The starting design was a 120-residue nanobody (VHH) modelled against a PemK/MazF family toxin, part of a type II toxin-antitoxin system from a candidate division KSB1 bacterium.

Target sequence: MRRGEIVLAVLPFTDLSEQKHRPALIVSSDSRIGDDVLVAFVTSYHGQVVFSTEVLLLDSDADFSQTRLKRSSVIKADKLFTIHKDLILGKIGTLSQHLMQQVDQCLRLALEL

Starting nanobody: QVQLQESGGGLVQAGGSLRLSCAASGRTLSEYTVAWFRQTPGKEREFVAAIVRLRNEPLYADSVKGRLTISRGNAKNTVSLQMNVLKPDDTAVYYCAALRYTRRNSEEYWGQGTQVTVSS

This is the structural model for those sequences.
Amino acid sequence: MRRGEIVLAVLPFTDLSEQKHRPALIVSSDSRIGDDVLVAFVTSYHGQVVFSTEVLLLDSDADFSQTRLKRSSVIKADKLFTIHKDLILGKIGTLSQHLMQQVDQCLRLALEL
Amino acid sequence: QVQLQESGGGLVQAGGSLRLSCAASGRTLSEYTVAWFRQTPGKEREFVAAIVRLRNEPLYADSVKGRLTISRGNAKNTVSLQMNVLKPDDTAVYYCAALRYTRRNSEEYWGQGTQVTVSS
């Protein structure tokens, strides 16, 4: 599991009863010790407002295919979770270095760094 | 190190039931998250159900909740998927996977798949 990989993972909601499986982007350092990772939410894009802390990923973009996402998506750098690696259900794809640099900028903005 | 074999697929009428089994040789399946996926021709493989490593708490895709039950078979080193009230939309090749990710290793073992066909 490396930074910039897109995984299918079990992510807890703050609801009362359910976990859901969804795509997530690994954003934790590759030098991290232990059996957990920090991930950012990946959601479908439906034409909604995309905030400055988010990266829009269009299925028409040249580097979309390596993500193996099903449709245009939004990476939410302000929606972060620490999850145990046992909750990873598979590796899906990879973000390009170019897109990871955009995610890095969004992470700095979200955390005021 | 882990070989997986699915069984229990076949042809069934809508509303019927099937029990799929994933048998492992080599390592104990309790050491892995075990997940079922399915795939129809021309579509991406989709998640169906999982039972998380060292826990028996199951997870299900929304499309199958209330109809499918995943469980571990302690004595036979198996994971089963009980499938009830089957619909034509459940027609697919079903794959089991044994998954474990640690700091040093990524382990993913896949079976060859078993066909499930649900006739209307």

All three binding loops reached the toxin. With each chain numbered sequentially, rather than by an antibody scheme, T33 in CDR1 hydrogen-bonded to the backbone of target D86, while R53 in CDR2 formed a salt bridge with its side chain. From CDR3, L99 rested on target L89, and Y101 on target M1, K85 and I88. The framework joined in, setting F47 against target L8, H21 and L89.

Structures and mutation effects alike were computed, not measured. Each new design was built on, and compared with, the best so far, called the template.

Predicted binding strength for V52L seemed about level with the template. This CDR2 valine had grazed target D86 and L87, and the longer leucine added only a glancing touch on target L89. Small gains elsewhere may have balanced the loss of binder T33's hydrogen bond. The template stayed unchanged.

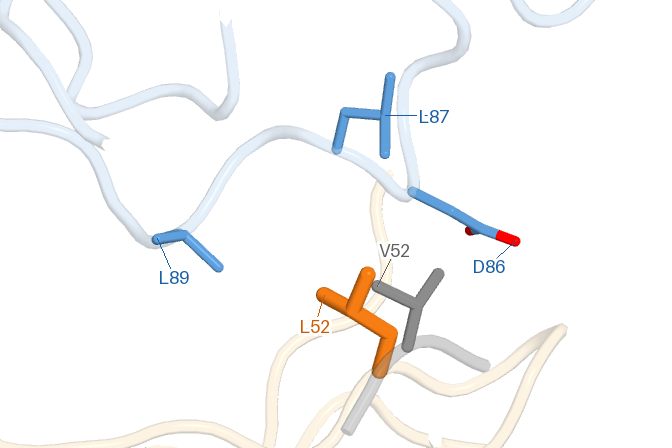
V52L beside target D86, L87 and L89, with the old side chain gray, the new one orange and target residues blue. Throughout, dashed lines are the polar contacts of just the one model drawn; only those that persist from model to model count as bonds in the text.

Given T33N, the design was expected to fall far short of the template. Threonine had bonded to the backbone of target D86. Asparagine can also form hydrogen bonds, but its different reach and shape may have fitted poorly. No reliable pose emerged to confirm this.

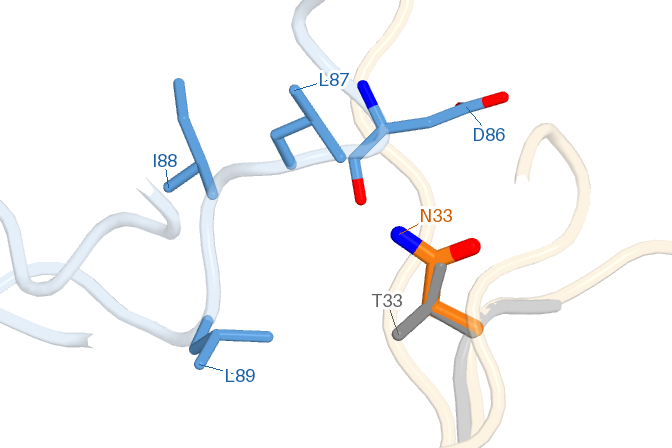
T33N laid onto the earlier pose, beside target D86, L87, I88 and L89.

The R53K mutation seemed to hurt predicted binding, and it left the nanobody's placement uncertain. Lysine kept the positive charge, so the pairing with target D86 probably also relied on arginine's flat guanidinium group, which can engage both oxygens of a carboxylate.

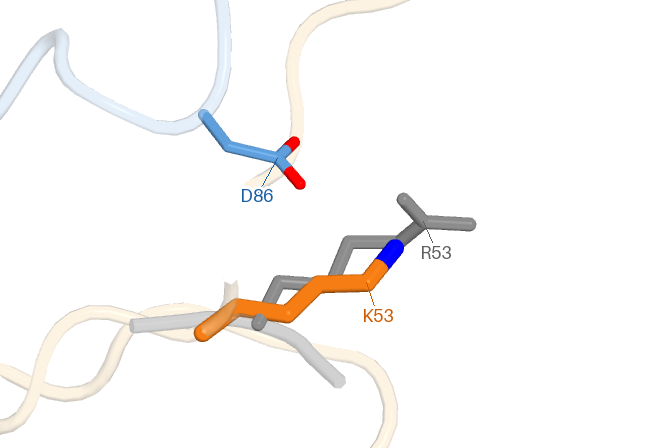
R53K beside target D86.

Modelled binding under T33N and S106D together was impaired. The original residues had hydrogen-bonded to target D86 and K91, respectively, and their replacements could not be placed with confidence. The setback was smaller than with T33N alone, suggesting that aspartate offset some of the damage.

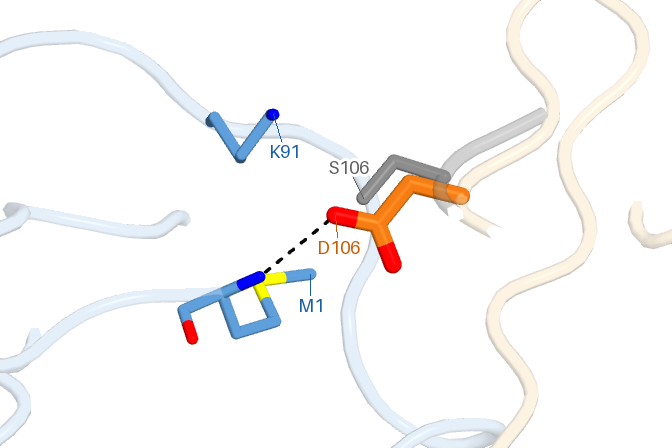
S106D beside target M1 and K91.

Next came E57M: predicted binding improved over the template. This CDR2 glutamate had made no lasting contact, whereas methionine lay against target Q19, where a flexible, uncharged side chain may have been easier to bury. Binder L54 and E108 also gained contacts, although binder Y101 let go of target K85. This design became the template.

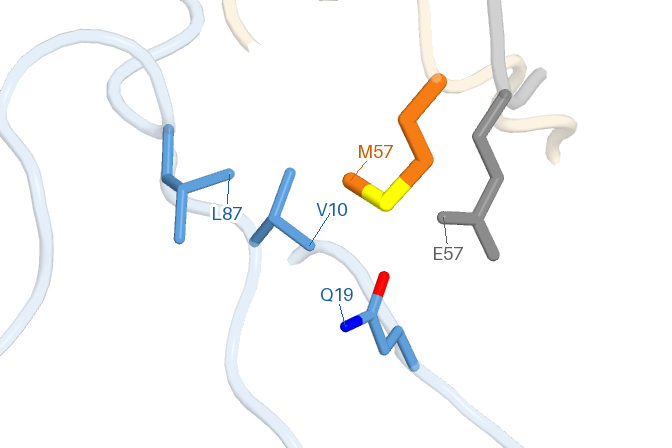
E57M beside target V10, Q19 and L87.

Computed binding strength for R53H with R104N seemed far lower than for the template, and no dependable pose emerged. Binder R53 had held the salt bridge to target D86, while binder R104 had no consistent partner. That made R53H the likelier cause, though the two were not tested separately.

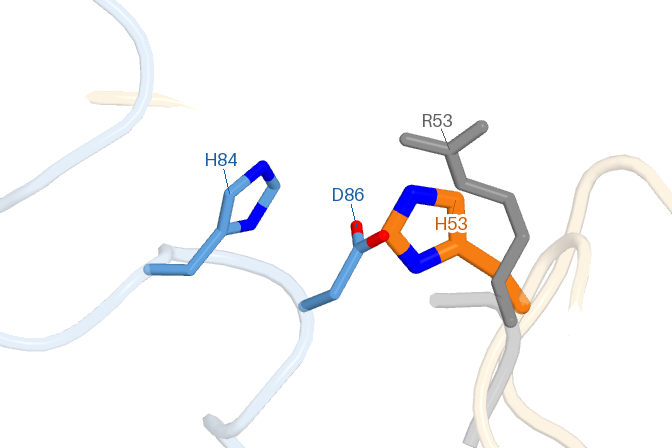
R53H laid onto the earlier pose, beside target H84 and D86.

With R53G, the design was expected to bind far less well than the template. Glycine left no side chain to lean on target D86 or pair with its charge, and the binding orientation became unclear. Together with the lysine result, this pointed to a specific need for arginine.

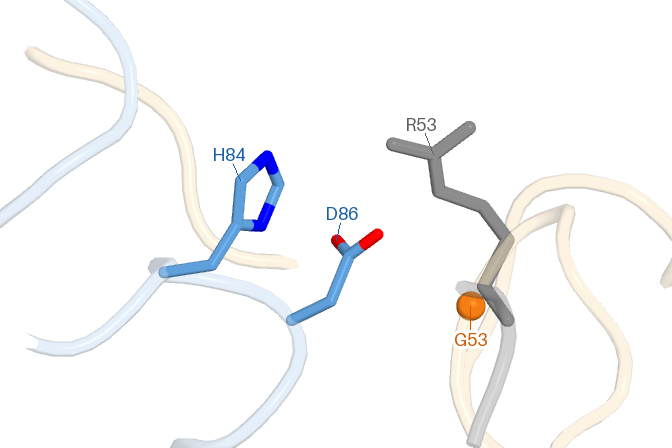
R53G beside target H84 and D86.

The M57H and L59N pair seemed to hurt predicted binding badly, leaving no trustworthy pose. The methionine had rested on target Q19, and the leucine on target V10 and Q19. Two polar replacements probably spoiled that packing, but neither could be singled out.

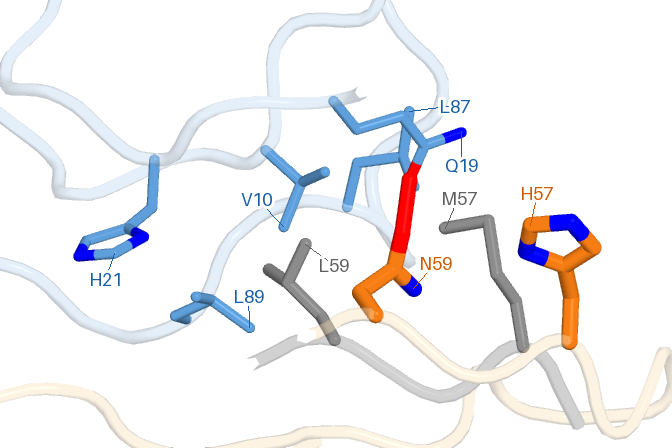
M57H and L59N beside target V10, Q19, H21, L87 and L89.

Modelled binding under S106D alone was improved. In the current template, this CDR3 serine only brushed target M1 and K91. Aspartate pressed against both, hydrogen-bonded to the backbone of M1 and formed a salt bridge with K91. Those gains apparently outweighed the nearby negative charge of target E5. S106D joined E57M in the template.

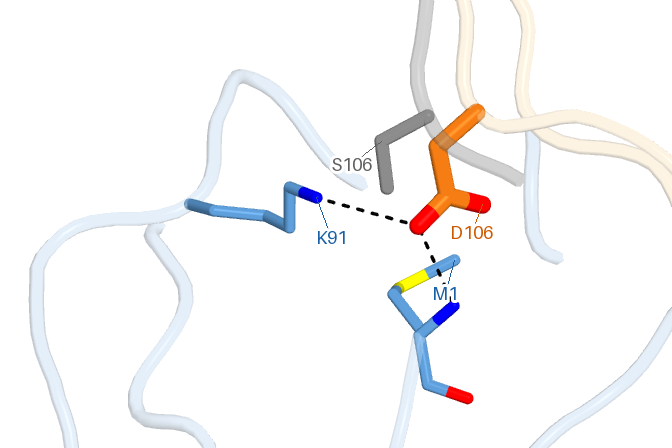
S106D with target M1 and K91.

Then came T33N on this new template: predicted binding deteriorated sharply. Asparagine bonded to the backbones of both target D86 and I88, where threonine had reached only D86. However, binder V52, R53 and L54 all lost their packing against target D86. The extra hydrogen bond seemed to come at the expense of the neighbouring loop's fit.

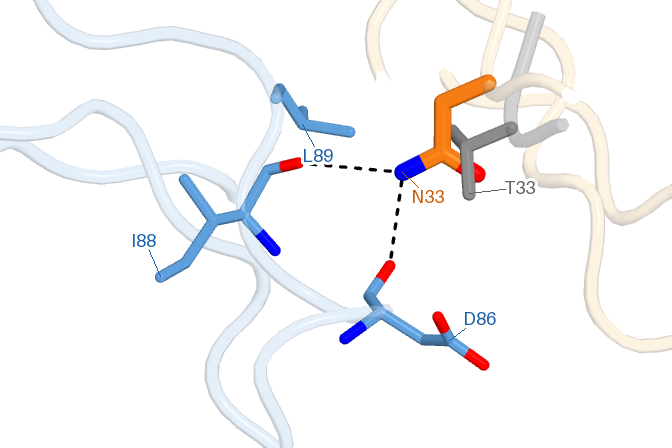
T33N beside target D86, I88 and L89.

Predicted binding strength for V52Y seemed lower than for the template. Valine had sat against target D86, while the larger tyrosine reached target L87 and L89 instead. Binder T33 lost its hydrogen bond to target D86 and binder R53 its packing there, suggesting that the ring disturbed both.

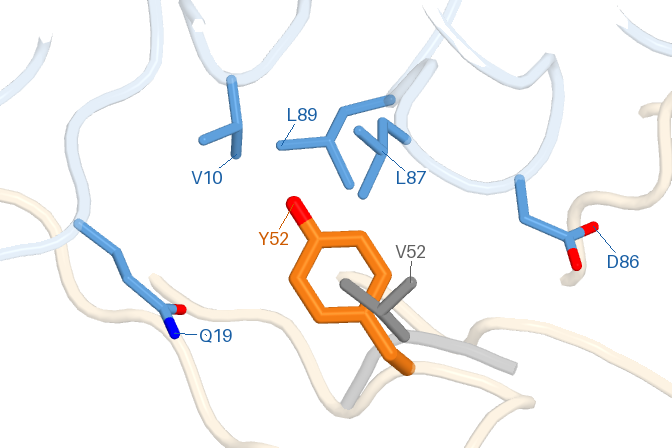
V52Y beside target V10, Q19, D86, L87 and L89.

Given Y101S, the design was expected to fall far short of the template. Tyrosine had nestled among target M1, K85 and I88 and hydrogen-bonded to the backbone of target G90. Serine was probably too small to span that site, and the complex had no convincing arrangement.

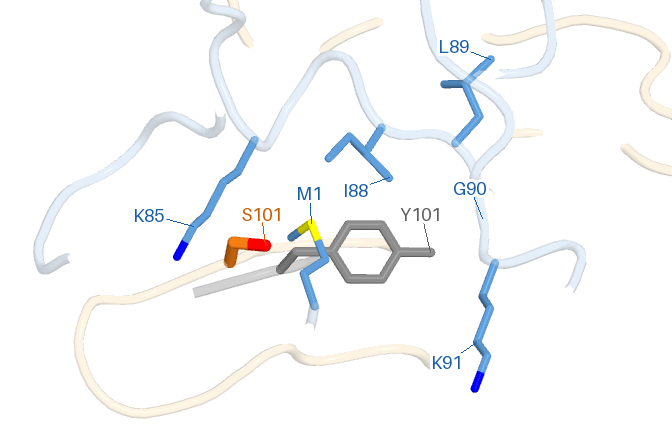
Y101S beside target M1, K85, I88 and G90.

The Y101L mutation seemed to hurt computed binding severely, again leaving the pose unresolved. Leucine offered hydrophobic bulk for target M1 and I88, but lacked the flat ring and hydroxyl. Being greasy was apparently not enough here.

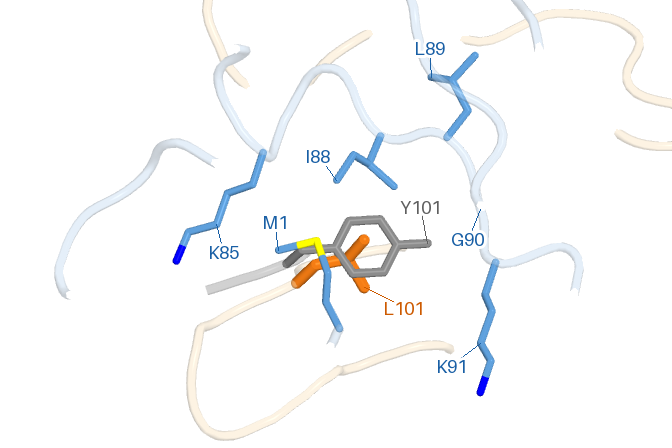
Y101L beside target M1, K85, I88 and G90.

Modelled binding under R100L was impaired. This CDR3 arginine had only skimmed target D86, and leucine found no lasting partner. Losing a positive charge near that aspartate may have mattered, but the contacts alone did not explain the drop.

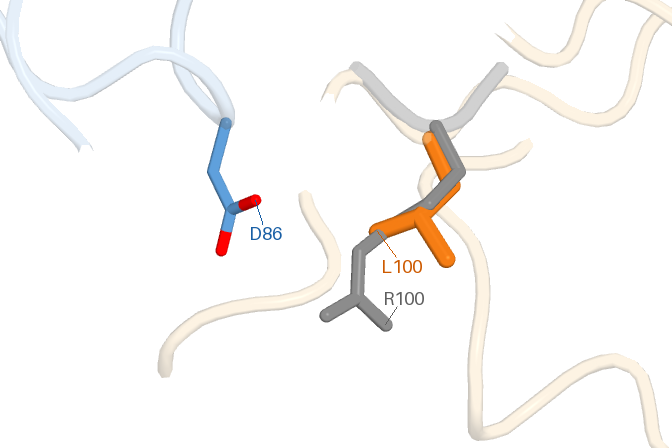
R100L beside target D86.

Next came L54R with P58K: predicted binding improved over the template. The leucine had contacted target H84 and D86, yet arginine merely grazed D86, and lysine lost the proline's faint touch on target Q19. Elsewhere, binder E44, L59 and T102 gained contacts with target R68, L89 and K85, respectively, while binder T33 and Y101 lost hydrogen bonds. A shifted fit or added positive charge may have helped, but neither mutation could claim the credit alone. Both entered the template.

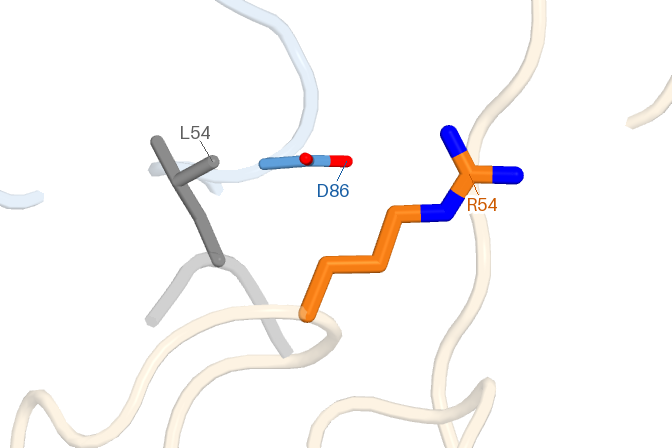
L54R beside target D86, with the old binder laid onto the new pose.

Computed binding strength for Y101Q seemed far lower than for the template. Glutamine still met target M1 and K85 but missed target I88. Binder D106 also lost its salt bridge to target K91, suggesting that tyrosine had helped position the rest of CDR3.

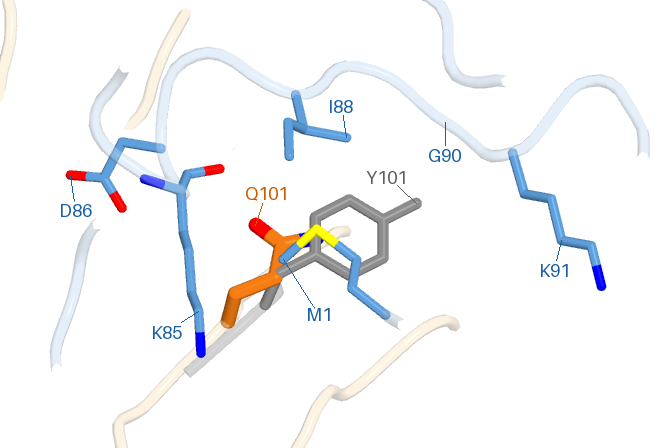
Y101Q beside target M1, K85, I88 and K91.

Given R54Q, the design was expected to bind far less well than the template. Glutamine sat more closely against target D86 than arginine had, and binder T33 regained its hydrogen bond, but contacts with target R68, L89 and G34 were lost elsewhere. Arginine may have contributed through longer-range attraction or by influencing the overall pose. It stayed in the template.

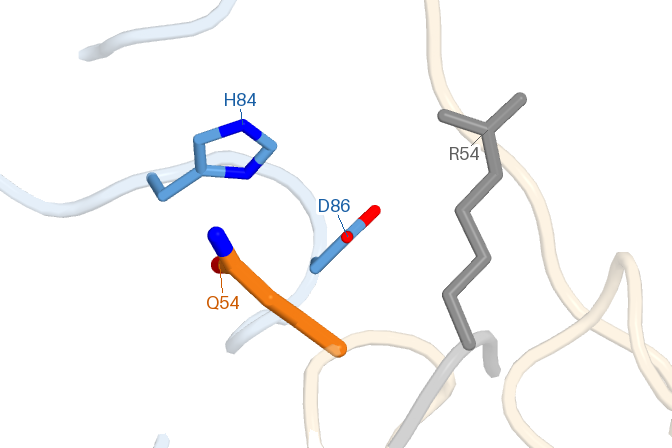
R54Q beside target H84 and D86.

The best design overall carried L54R, E57M, P58K and S106D. It was predicted to bind far better than the starting nanobody, with moderate confidence in the modelled interface.

Final sequence: QVQLQESGGGLVQAGGSLRLSCAASGRTLSEYTVAWFRQTPGKEREFVAAIVRRRNMKLYADSVKGRLTISRGNAKNTVSLQMNVLKPDDTAVYYCAALRYTRRNDEEYWGQGTQVTVSS

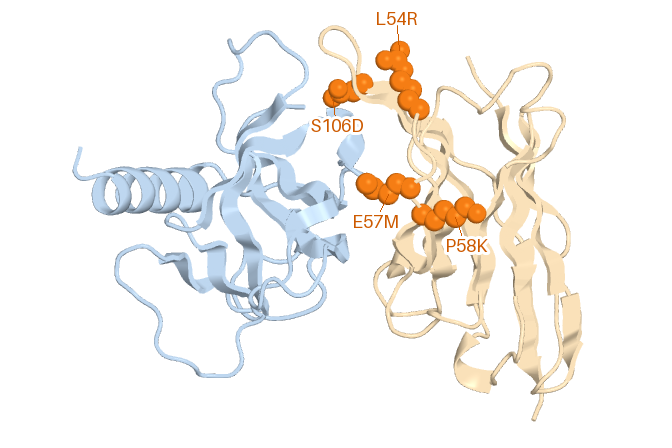
The final complex, with the target pale blue, the binder pale orange and the side chains that differ from the start as orange spheres.

For this toxin, the predictions favored two anchors on the binder: arginine at 53, paired with target D86, and tyrosine at 101, lying across target M1, K85 and I88. They also favored methionine at binder position 57, near target Q19, and aspartate at 106, facing target K91. Positive charge near target D86 appeared useful, with arginine preferred at binder position 100 and, alongside K58, at 54. The binder's hydrophobic F47, L59 and L99 covered the target patch formed by L8, V10 and L89, although none was tested alone.

The predictions argued against replacing either anchor, even with something as similar as lysine for arginine. They also disfavored asparagine in place of binder T33, a bulky ring at 52, and polar replacements at 57 and 59 together. A new contact was a poor trade when it loosened the surrounding fit.